# Mutating a minibinder against a bacterial Nudix hydrolase

The target is a bacterial hydrolase of the Nudix family.

Target sequence: MNKSKNDIDCSFKEDGKWFRYRAAAIIIEDGCVLFAKNELDDYYYSIGGGVHLGETTEDAVKREVLEETGVEYEIDRLAFIHENFFNGTGTLDGLKCHEVAFYYIMKPRGTQKLNSNSYVQGVREHMHWLPIDKLHQYIAYPTFFREKLLNIKDGVEHIVTHF

Starting minibinder: EEKTPEERAREFVSDLLDEVIEALKARGVDLSNATKEDINKILDFVLDYAEEKYGRRFSKMLRDRQPGGQEPQNRRGKRLHDMLLEKIKQ

Backbone model:
């Protein structure tokens, strides 16, 4: 098998089930947390993406942050591990879905200035700094940010959701 | 001519779906009786085609970027799935 590309996602569909492994960043500057939003969708989502086979989640989150923001952020620490179980919709309709996501707090740079390329072939994706104390006013994911980012605990918090 | 950014983005994706639908019809695939499983397979193909043609960042953007199941409310923006269903229903 000639699948030596290191951009193969840790994701699979099998037997009516679906799995995805993600790494995401919590980037906070001036009381705001960074989200992305593209022109196809009406919601904000965390910076991050799929972990590649053979890649650590630390390497994955750094790669995704650089790709999406155009700047390098250093990791402060792992803050959350989220196990999410849900019934699929859309491209996952009819599947029992299982996500594992690692959320890293990144070291602040002291600025909200980024170097993102907003244009993604016919569709634009923009970076948005949303005030943490007003997250409930936005359709922004993951929803646990609304409460957890107001008082981030020391160490790693394990979160399990079922939908 | 006075399209919103959202309308332009949807039109671009609509054109991509047209390309895939025409390719499937040319291969003799009957879309009029597609099951849920068939729709999911077509969408997987669309995502692979998009990735090959436009790259990984684009195909990733077409996927639902939110963690699943978080909100019971319907989102306003329709996803690739709904767009495909509209096209195959005539």
């Amino acid at each position: 098998m000639n699948k030596s590309k290191n951009d193969i996602d840790c994701s699979f569909k099998e037997d009516g089930k679906w799995f995805r492994y993600r790494a995401a960043a919590i980037i906070i500057e001036d009381g705001c947390v960074l989200f992305a939003k593209n022109e196809l969708d009406d919601y904000y989502y965390s910076i991050g993406g799929g972990v590649h086979l053979g890649e650590t989640t630390e390497d994955a989150v750094k790669r995704e942050v650089l790709e999406e923001t155009g700047v390098e952020y250093e990791i402060d620490r792992l803050a959350f591990i989220h196990e999410n179980f849900f019934n699929g919709t859309g491209t996952l309709d009819g599947l029992k879905c299982h996500e594992v996501a690692f959320y890293y707090i990144m070291k602040p740079r002291g600025t909200q200035k980024l170097n993102s390329n907003s244009y993604v072939q016919g569709v634009r994706e923009h970076m948005h700094w949303l005030p943490i104390d007003k997250l409930h006013q936005y359709i922004a994911y993951p929803t646990f940010f609304r409460e957890k980012l107001l008082n981030i605990k020391d160490g790693v918090e394990h979160i399990v959701t079922h939908f | 001519e006075e399209k919103t950014p959202e309308e332009r983005a949807r039109e671009f994706v609509s054109d991509l779906l047209d390309e895939v639908i025409e390719a499937l019809k040319a291969r003799g695939v009957d879309l009029s009786n597609a099951t849920k499983e068939d729709i999911n397979k077509i969408l997987d193909f669309v995502l692979d085609y998009a990735e090959e043609k436009y790259g990984r960042r684009f195909s990733k953007m077409l996927r639902d970027r939110q963690p699943g199941g978080q909100e019971p409310q319907n989102r306003r923006g329709k996803r690739l799935h709904d767009m495909l269903l509209e096209k195959i229903k005539q």

All structures and outcomes below are computational predictions, and none has been checked in the laboratory.

## 1. Y54R and R65E

In the starting binder, the first baseline, Y54 in helix 2 rested against target Q121. Loop residue R65 contacted target Y43 and Y45 and formed salt bridges with E68 and E125.

The mutant was far inferior by the score and had no reliable docking pose. Placing a carboxylate between target glutamates probably caused repulsion, although Y54R may have contributed.

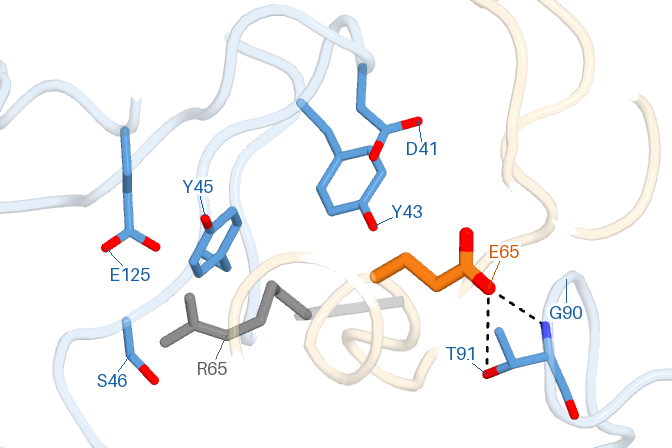
R65E near target Y43, Y45 and E125, with the old side chain gray, the new one orange and target residues blue. In every panel, a dashed line is a polar contact in that particular model; some don't hold up in repeat predictions, and the text doesn't count them.

## 2. L47I, P67A and K78Q

Loop residue P67 lay against target Y141, while L47 (helix 2) and K78 (helix 4) had no lasting contacts.

Predicted affinity fell. A67 only grazed target R20 and E99, and binder R56 and R65 lost salt bridges to target D9 and E68, respectively. Removing the rigid proline may have unsettled the loop.

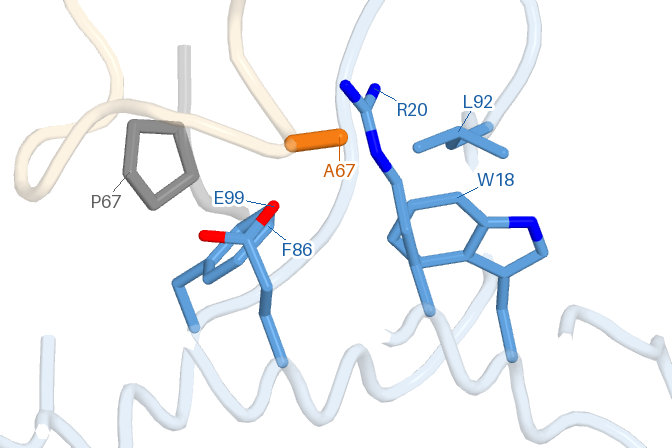
P67A near target R20 and E99, with the old binder superposed on the new pose.

## 3. R65K and Q70E

R65 bridged target E68 and E125. Loop residue Q70 touched target Y141 and F163 and hydrogen-bonded to T143.

The pair was predicted to be neutral. K65 kept target Y45 and E68 but lost Y43 and E125, while E70 preserved the T143 bonds. Retaining a positive charge at 65 may have been sufficient.

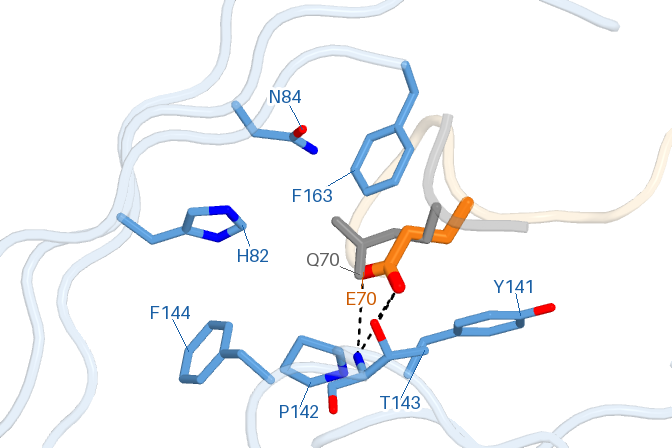
Q70E beside target Y141, T143 and F163.

## 4. M61I and Q70E

M61 in helix 3 sat against target N38, V120 and V123, and Q70 was bonded to target T143.

Predicted affinity rose, and this mutant became the baseline. I61 packed against target N38 and V123, while E70 added a backbone hydrogen bond to target Y141. A branched, less flexible side chain may suit the valine patch, but neither mutation was tried alone.

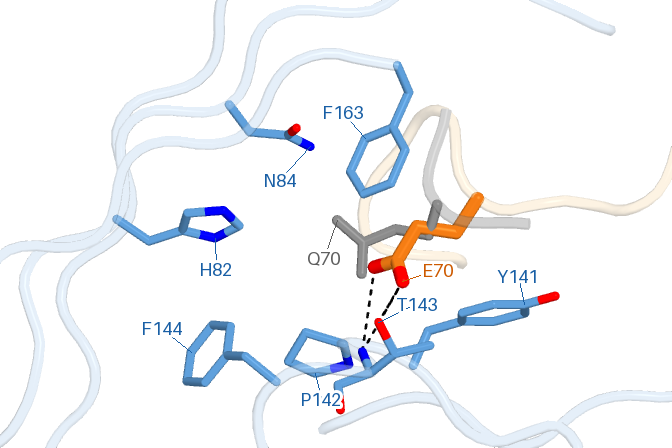
Q70E among target Y141, P142, T143 and F163.

## 5. R57E, R63Q and P72R

R57 in helix 3 paired with target E125 and bonded to the N117 backbone. Loop residues R63 and P72 merely brushed the target.

These mutations were predicted to impair binding severely. E57 lost both interactions and lay near target E67, while binder K60 lost its bridge to target E68. Charge reversal against an acidic surface is the likeliest cause.

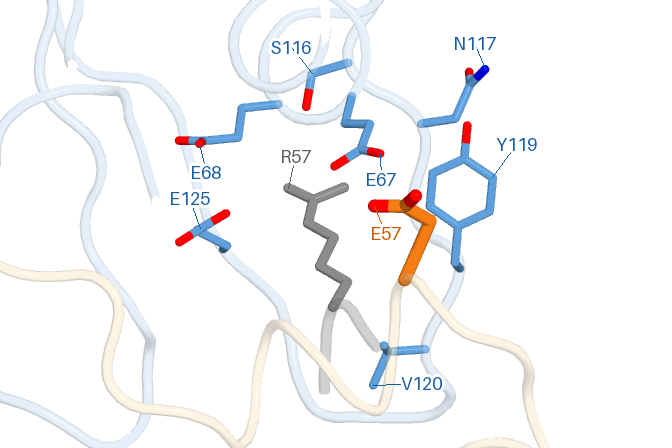
R57E near target E67, N117 and E125.

## 6. E6R, K36R and R76A

E6 in helix 1 grazed target E39. Neither K36 (helix 2) nor R76 (helix 4) had a steady partner in this baseline.

The mutant was superior by the score, so all three mutations were carried forward. R6 formed a salt bridge with target D42 and bonded to the E39 backbone, despite lying near positively charged K37. R36 paired with target D93, and A76 made little contact. Better matching of acidic target loops plausibly explains the combined gain.

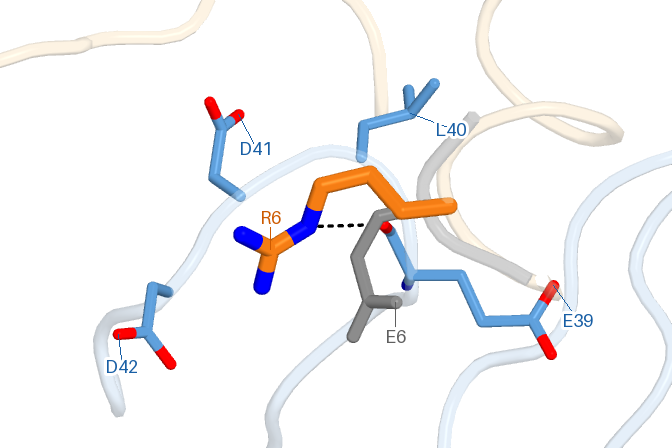
E6R beside target E39 and D42.

## 7. K78Q and D82N

In helix 4, K78 skimmed target G90 and D82 had no regular partner.

Predicted affinity was essentially unchanged, and the baseline stayed. Q78 gained a hydrogen bond to the target G90 backbone, while N82 remained unengaged. An extra bond at the rim may do little more than replace one to water.

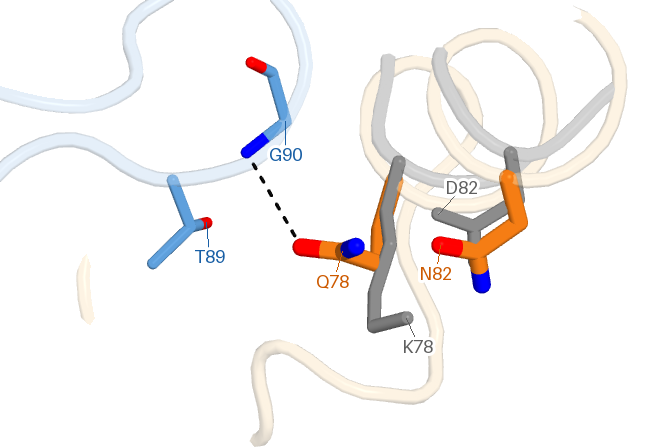
K78Q and D82N with target T89 and G90.

## 8. E52D, R65L and R79I

E52 in helix 2 had no stable contact. R65 bridged target E68 and E125, and R79 in helix 4 touched target L40 and paired with D41.

The combination was predicted to be strongly deleterious, and no dependable complex emerged. Hydrophobic side chains cannot replace salt bridges, and leucine at 65 would probably leave the target glutamates uncompensated.

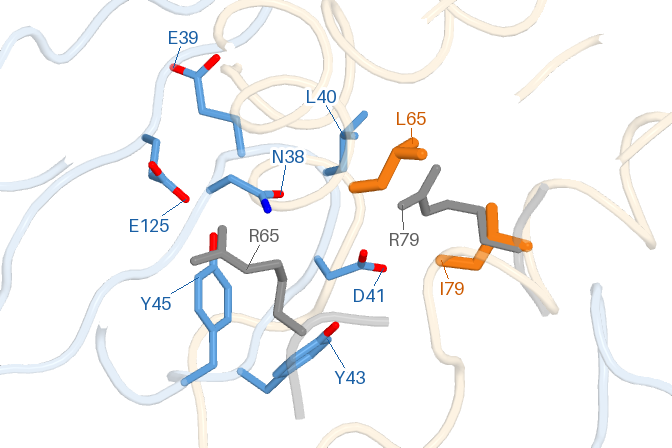
R65L and R79I, superposed on the baseline pose, near target D41, Y45 and E125.

## 9. K60N and D64Q

K60 in helix 3 formed salt bridges with target E64, E67 and E68. Binder loop residue D64 bonded through its backbone to target R20.

This mutant was inferior by the score. Q64 kept the backbone bond, but N60 had no persistent contact. A short, neutral amide seems a poor substitute for lysine at this acidic cluster.

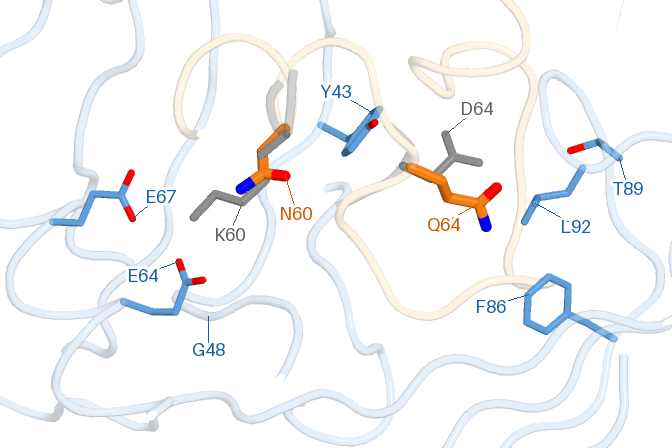
K60N and D64Q with target G48, E64 and E67.

## 10. P5H, Y54W and G69L

P5 in helix 1 touched target E39, Y54 touched target Q121, and loop residue G69 skirted target F86 and F163.

Predicted affinity dropped. H5 bonded to target R124, W54 kept Q121, and L69 reached Y43 and Y141. However, binder R10 lost its hold on target L40, suggesting that the larger side chains shifted helix 1.

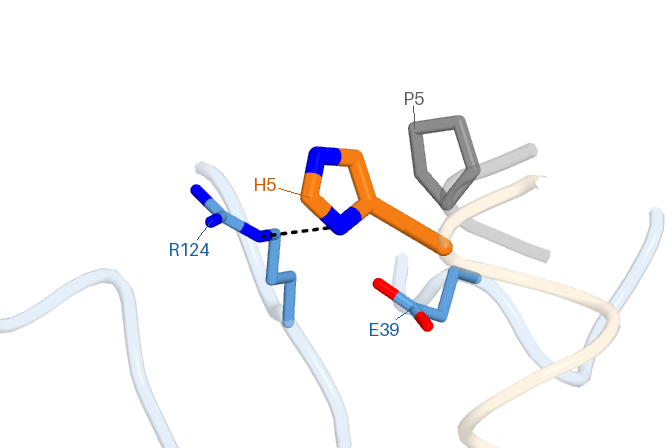
P5H near target E39 and R124.

## 11. R8Y, E51Y and G68L

R8 (helix 1) lay near like-charged target R124, and E51 (helix 2) grazed target K3. Loop residue G68 made backbone bonds to target N84 and E99.

The changes were predicted to impair binding. Y8 made little contact, Y51 engaged target K3 and D7, and L68 packed against target W18 and F86. Yet the loop lost backbone bonds to target E99 and R20, perhaps because its shape depends on glycine.

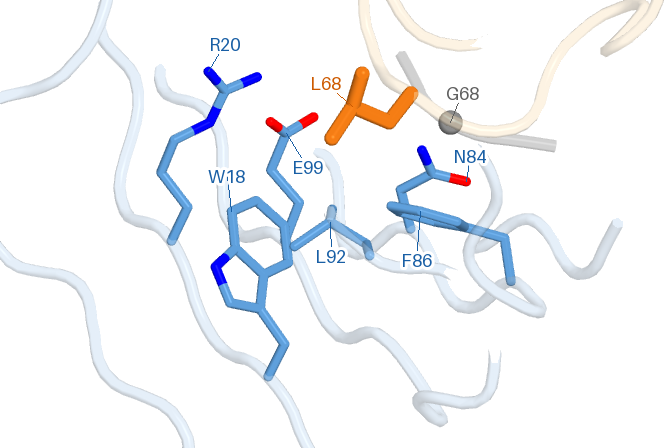
G68L among target W18, N84, F86 and E99.

## 12. E70A, R75K and R79L

E70 bonded to target T143 and touched Y141 and F163. Loop residue R75 brushed target Y43 and T89, and R79 paired with target D41.

By the score, this mutant roughly tied the baseline, which was retained. A70 kept only target F163 and L79 disengaged, while K75 bonded to target D41 and D42. Either these gains offset the losses, or E70 and R79 contributed little.

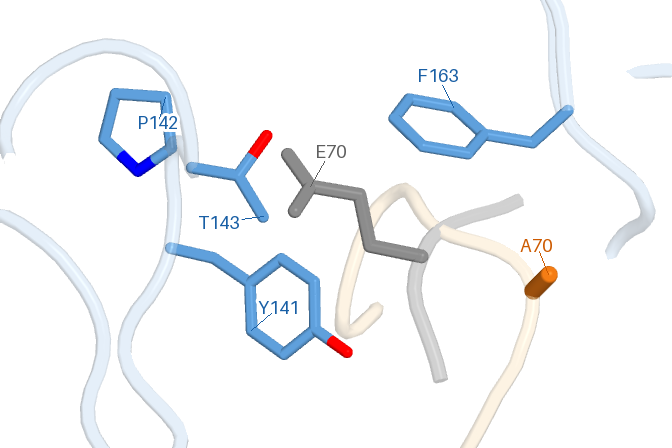
E70A beside target Y141, T143 and F163.

## 13. F12Q, R65I and G68S

F12 in helix 1 covered target Q121 and G122. R65 paired with target E68 and E125, and the G68 backbone bonded to target N84 and E99.

Predicted affinity fell sharply, and the binder could not be placed with confidence. This fits a need for positive charge at 65, though losing the aromatic ring or the glycine could also matter.

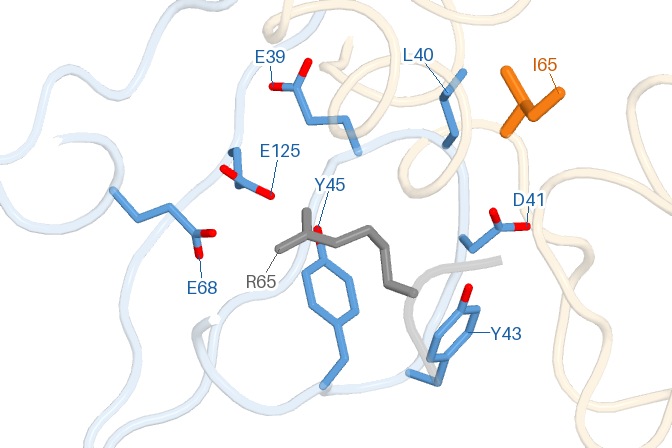
R65I, superposed on the baseline pose, near target Y45, E68 and E125.

## 14. D48E, E52S and I61G

In helix 2, D48 barely reached target K3 and E52 had no partner. I61 nestled against target N38, V120 and V123.

The mutant proved far inferior by the score. E48 and S52 made no lasting contacts, and G61 offered only a backbone bond to target N38. Glycine probably left the hydrophobic patch uncovered and may have loosened helix 3.

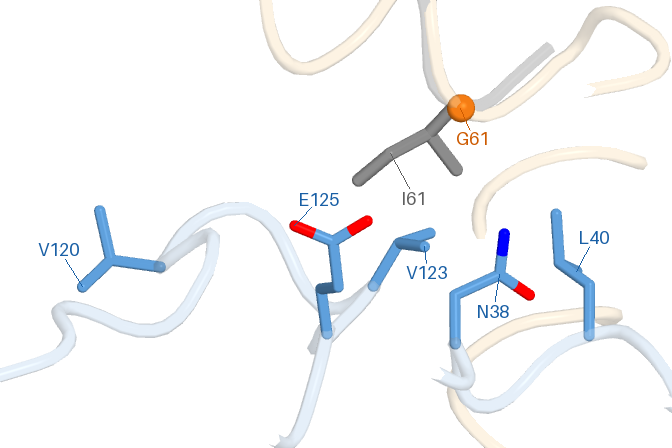
I61G near target N38, V120 and V123.

## 15. R10M, K60N and N74K

R10 in helix 1 bonded to the target L40 backbone and paired with D41. K60 engaged target E64, E67 and E68, while loop residue N74 grazed target D41 and Y43.

A large loss of affinity was predicted. M10 kept only its packing with target L40, N60 again disengaged, and binder R6 lost target D42. K74 reached target T89, apparently too little to offset the missing salt bridges.

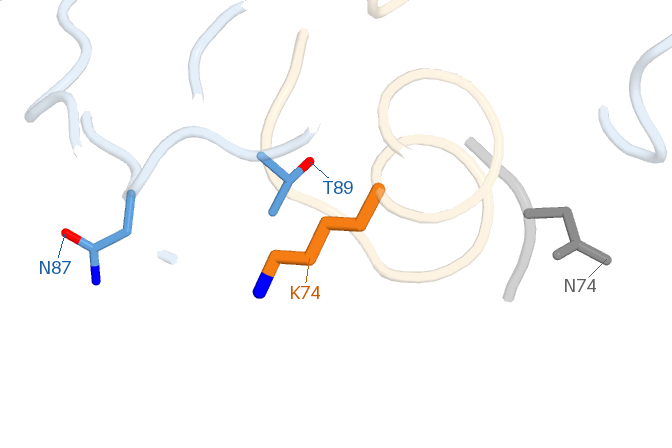
N74K near target N87 and T89, with the old binder superposed on the new pose.

## 16. R10Y, R56N and R79D

R10 and R79 both paired with target D41. R56 in helix 3 bridged to target D9 and bonded to the D7 backbone.

These mutations were predicted to be highly deleterious, leaving no credible pose. Removing the arginines and adding a negative charge near target D41 likely undid the charge match, though their separate effects are unknown.

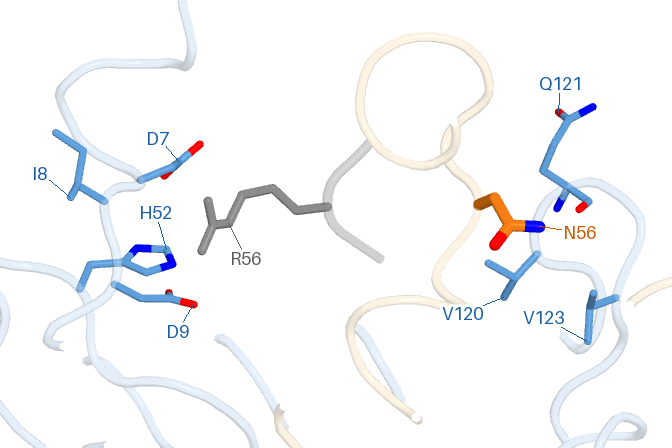
R56N, superposed on the baseline pose, near target D7, D9 and H52.

## 17. N40R and Q66G

N40 in helix 2 bonded to the target D93 backbone. Loop residue Q66 contacted target Y43 and Y141 and made a backbone bond to R20.

The predicted effect was neutral, leaving the baseline in place. R40 kept its bond and added packing against target L92 and L95, while G66 retained only the R20 bond. Gain and loss may have cancelled.

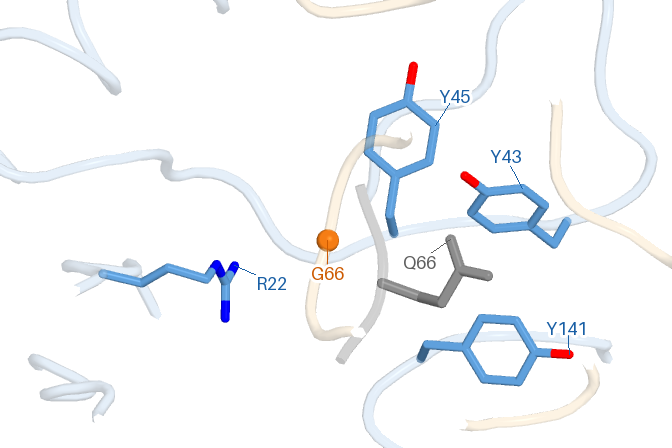
Q66G near target R22, Y43 and Y141.

## What the predictions favor

The best design was mutant 6, carrying E6R, K36R, M61I, Q70E and R76A. It was far superior to the starting binder by the score, and its interface was predicted with confidence.

Final sequence: EEKTPRERAREFVSDLLDEVIEALKARGVDLSNATREDINKILDFVLDYAEEKYGRRFSKILRDRQPGGEEPQNRAGKRLHDMLLEKIKQ

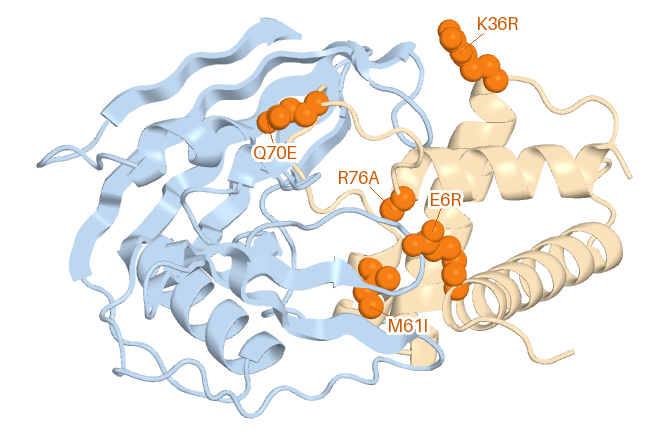
The final complex, with the target pale blue, the binder pale orange and side chains that differ from the start as orange spheres.

Above all, the predictions favor long, positively charged binder side chains facing the target's acids. R57, K60 and R65 serve the cluster of target E64, E67, E68 and E125, and lysine appeared tolerable at 65. Around them, binder R6, R10, R36 and R56 meet target D42, D41, D93 and D9, respectively.

The models also favor a hydrophobic residue such as isoleucine at binder position 61, against target V120 and V123, and keeping P67 and G68 in the loop. Binder positions 66, 70, 78, 79 and 82 appeared more forgiving. Because mutations came in groups, these assignments remain inferences.

The changes to avoid are neutralizing or reversing the central positive charges, stripping the side chain from position 61, and adding bulk at the loop glycines, where new contacts came with lower predicted affinity.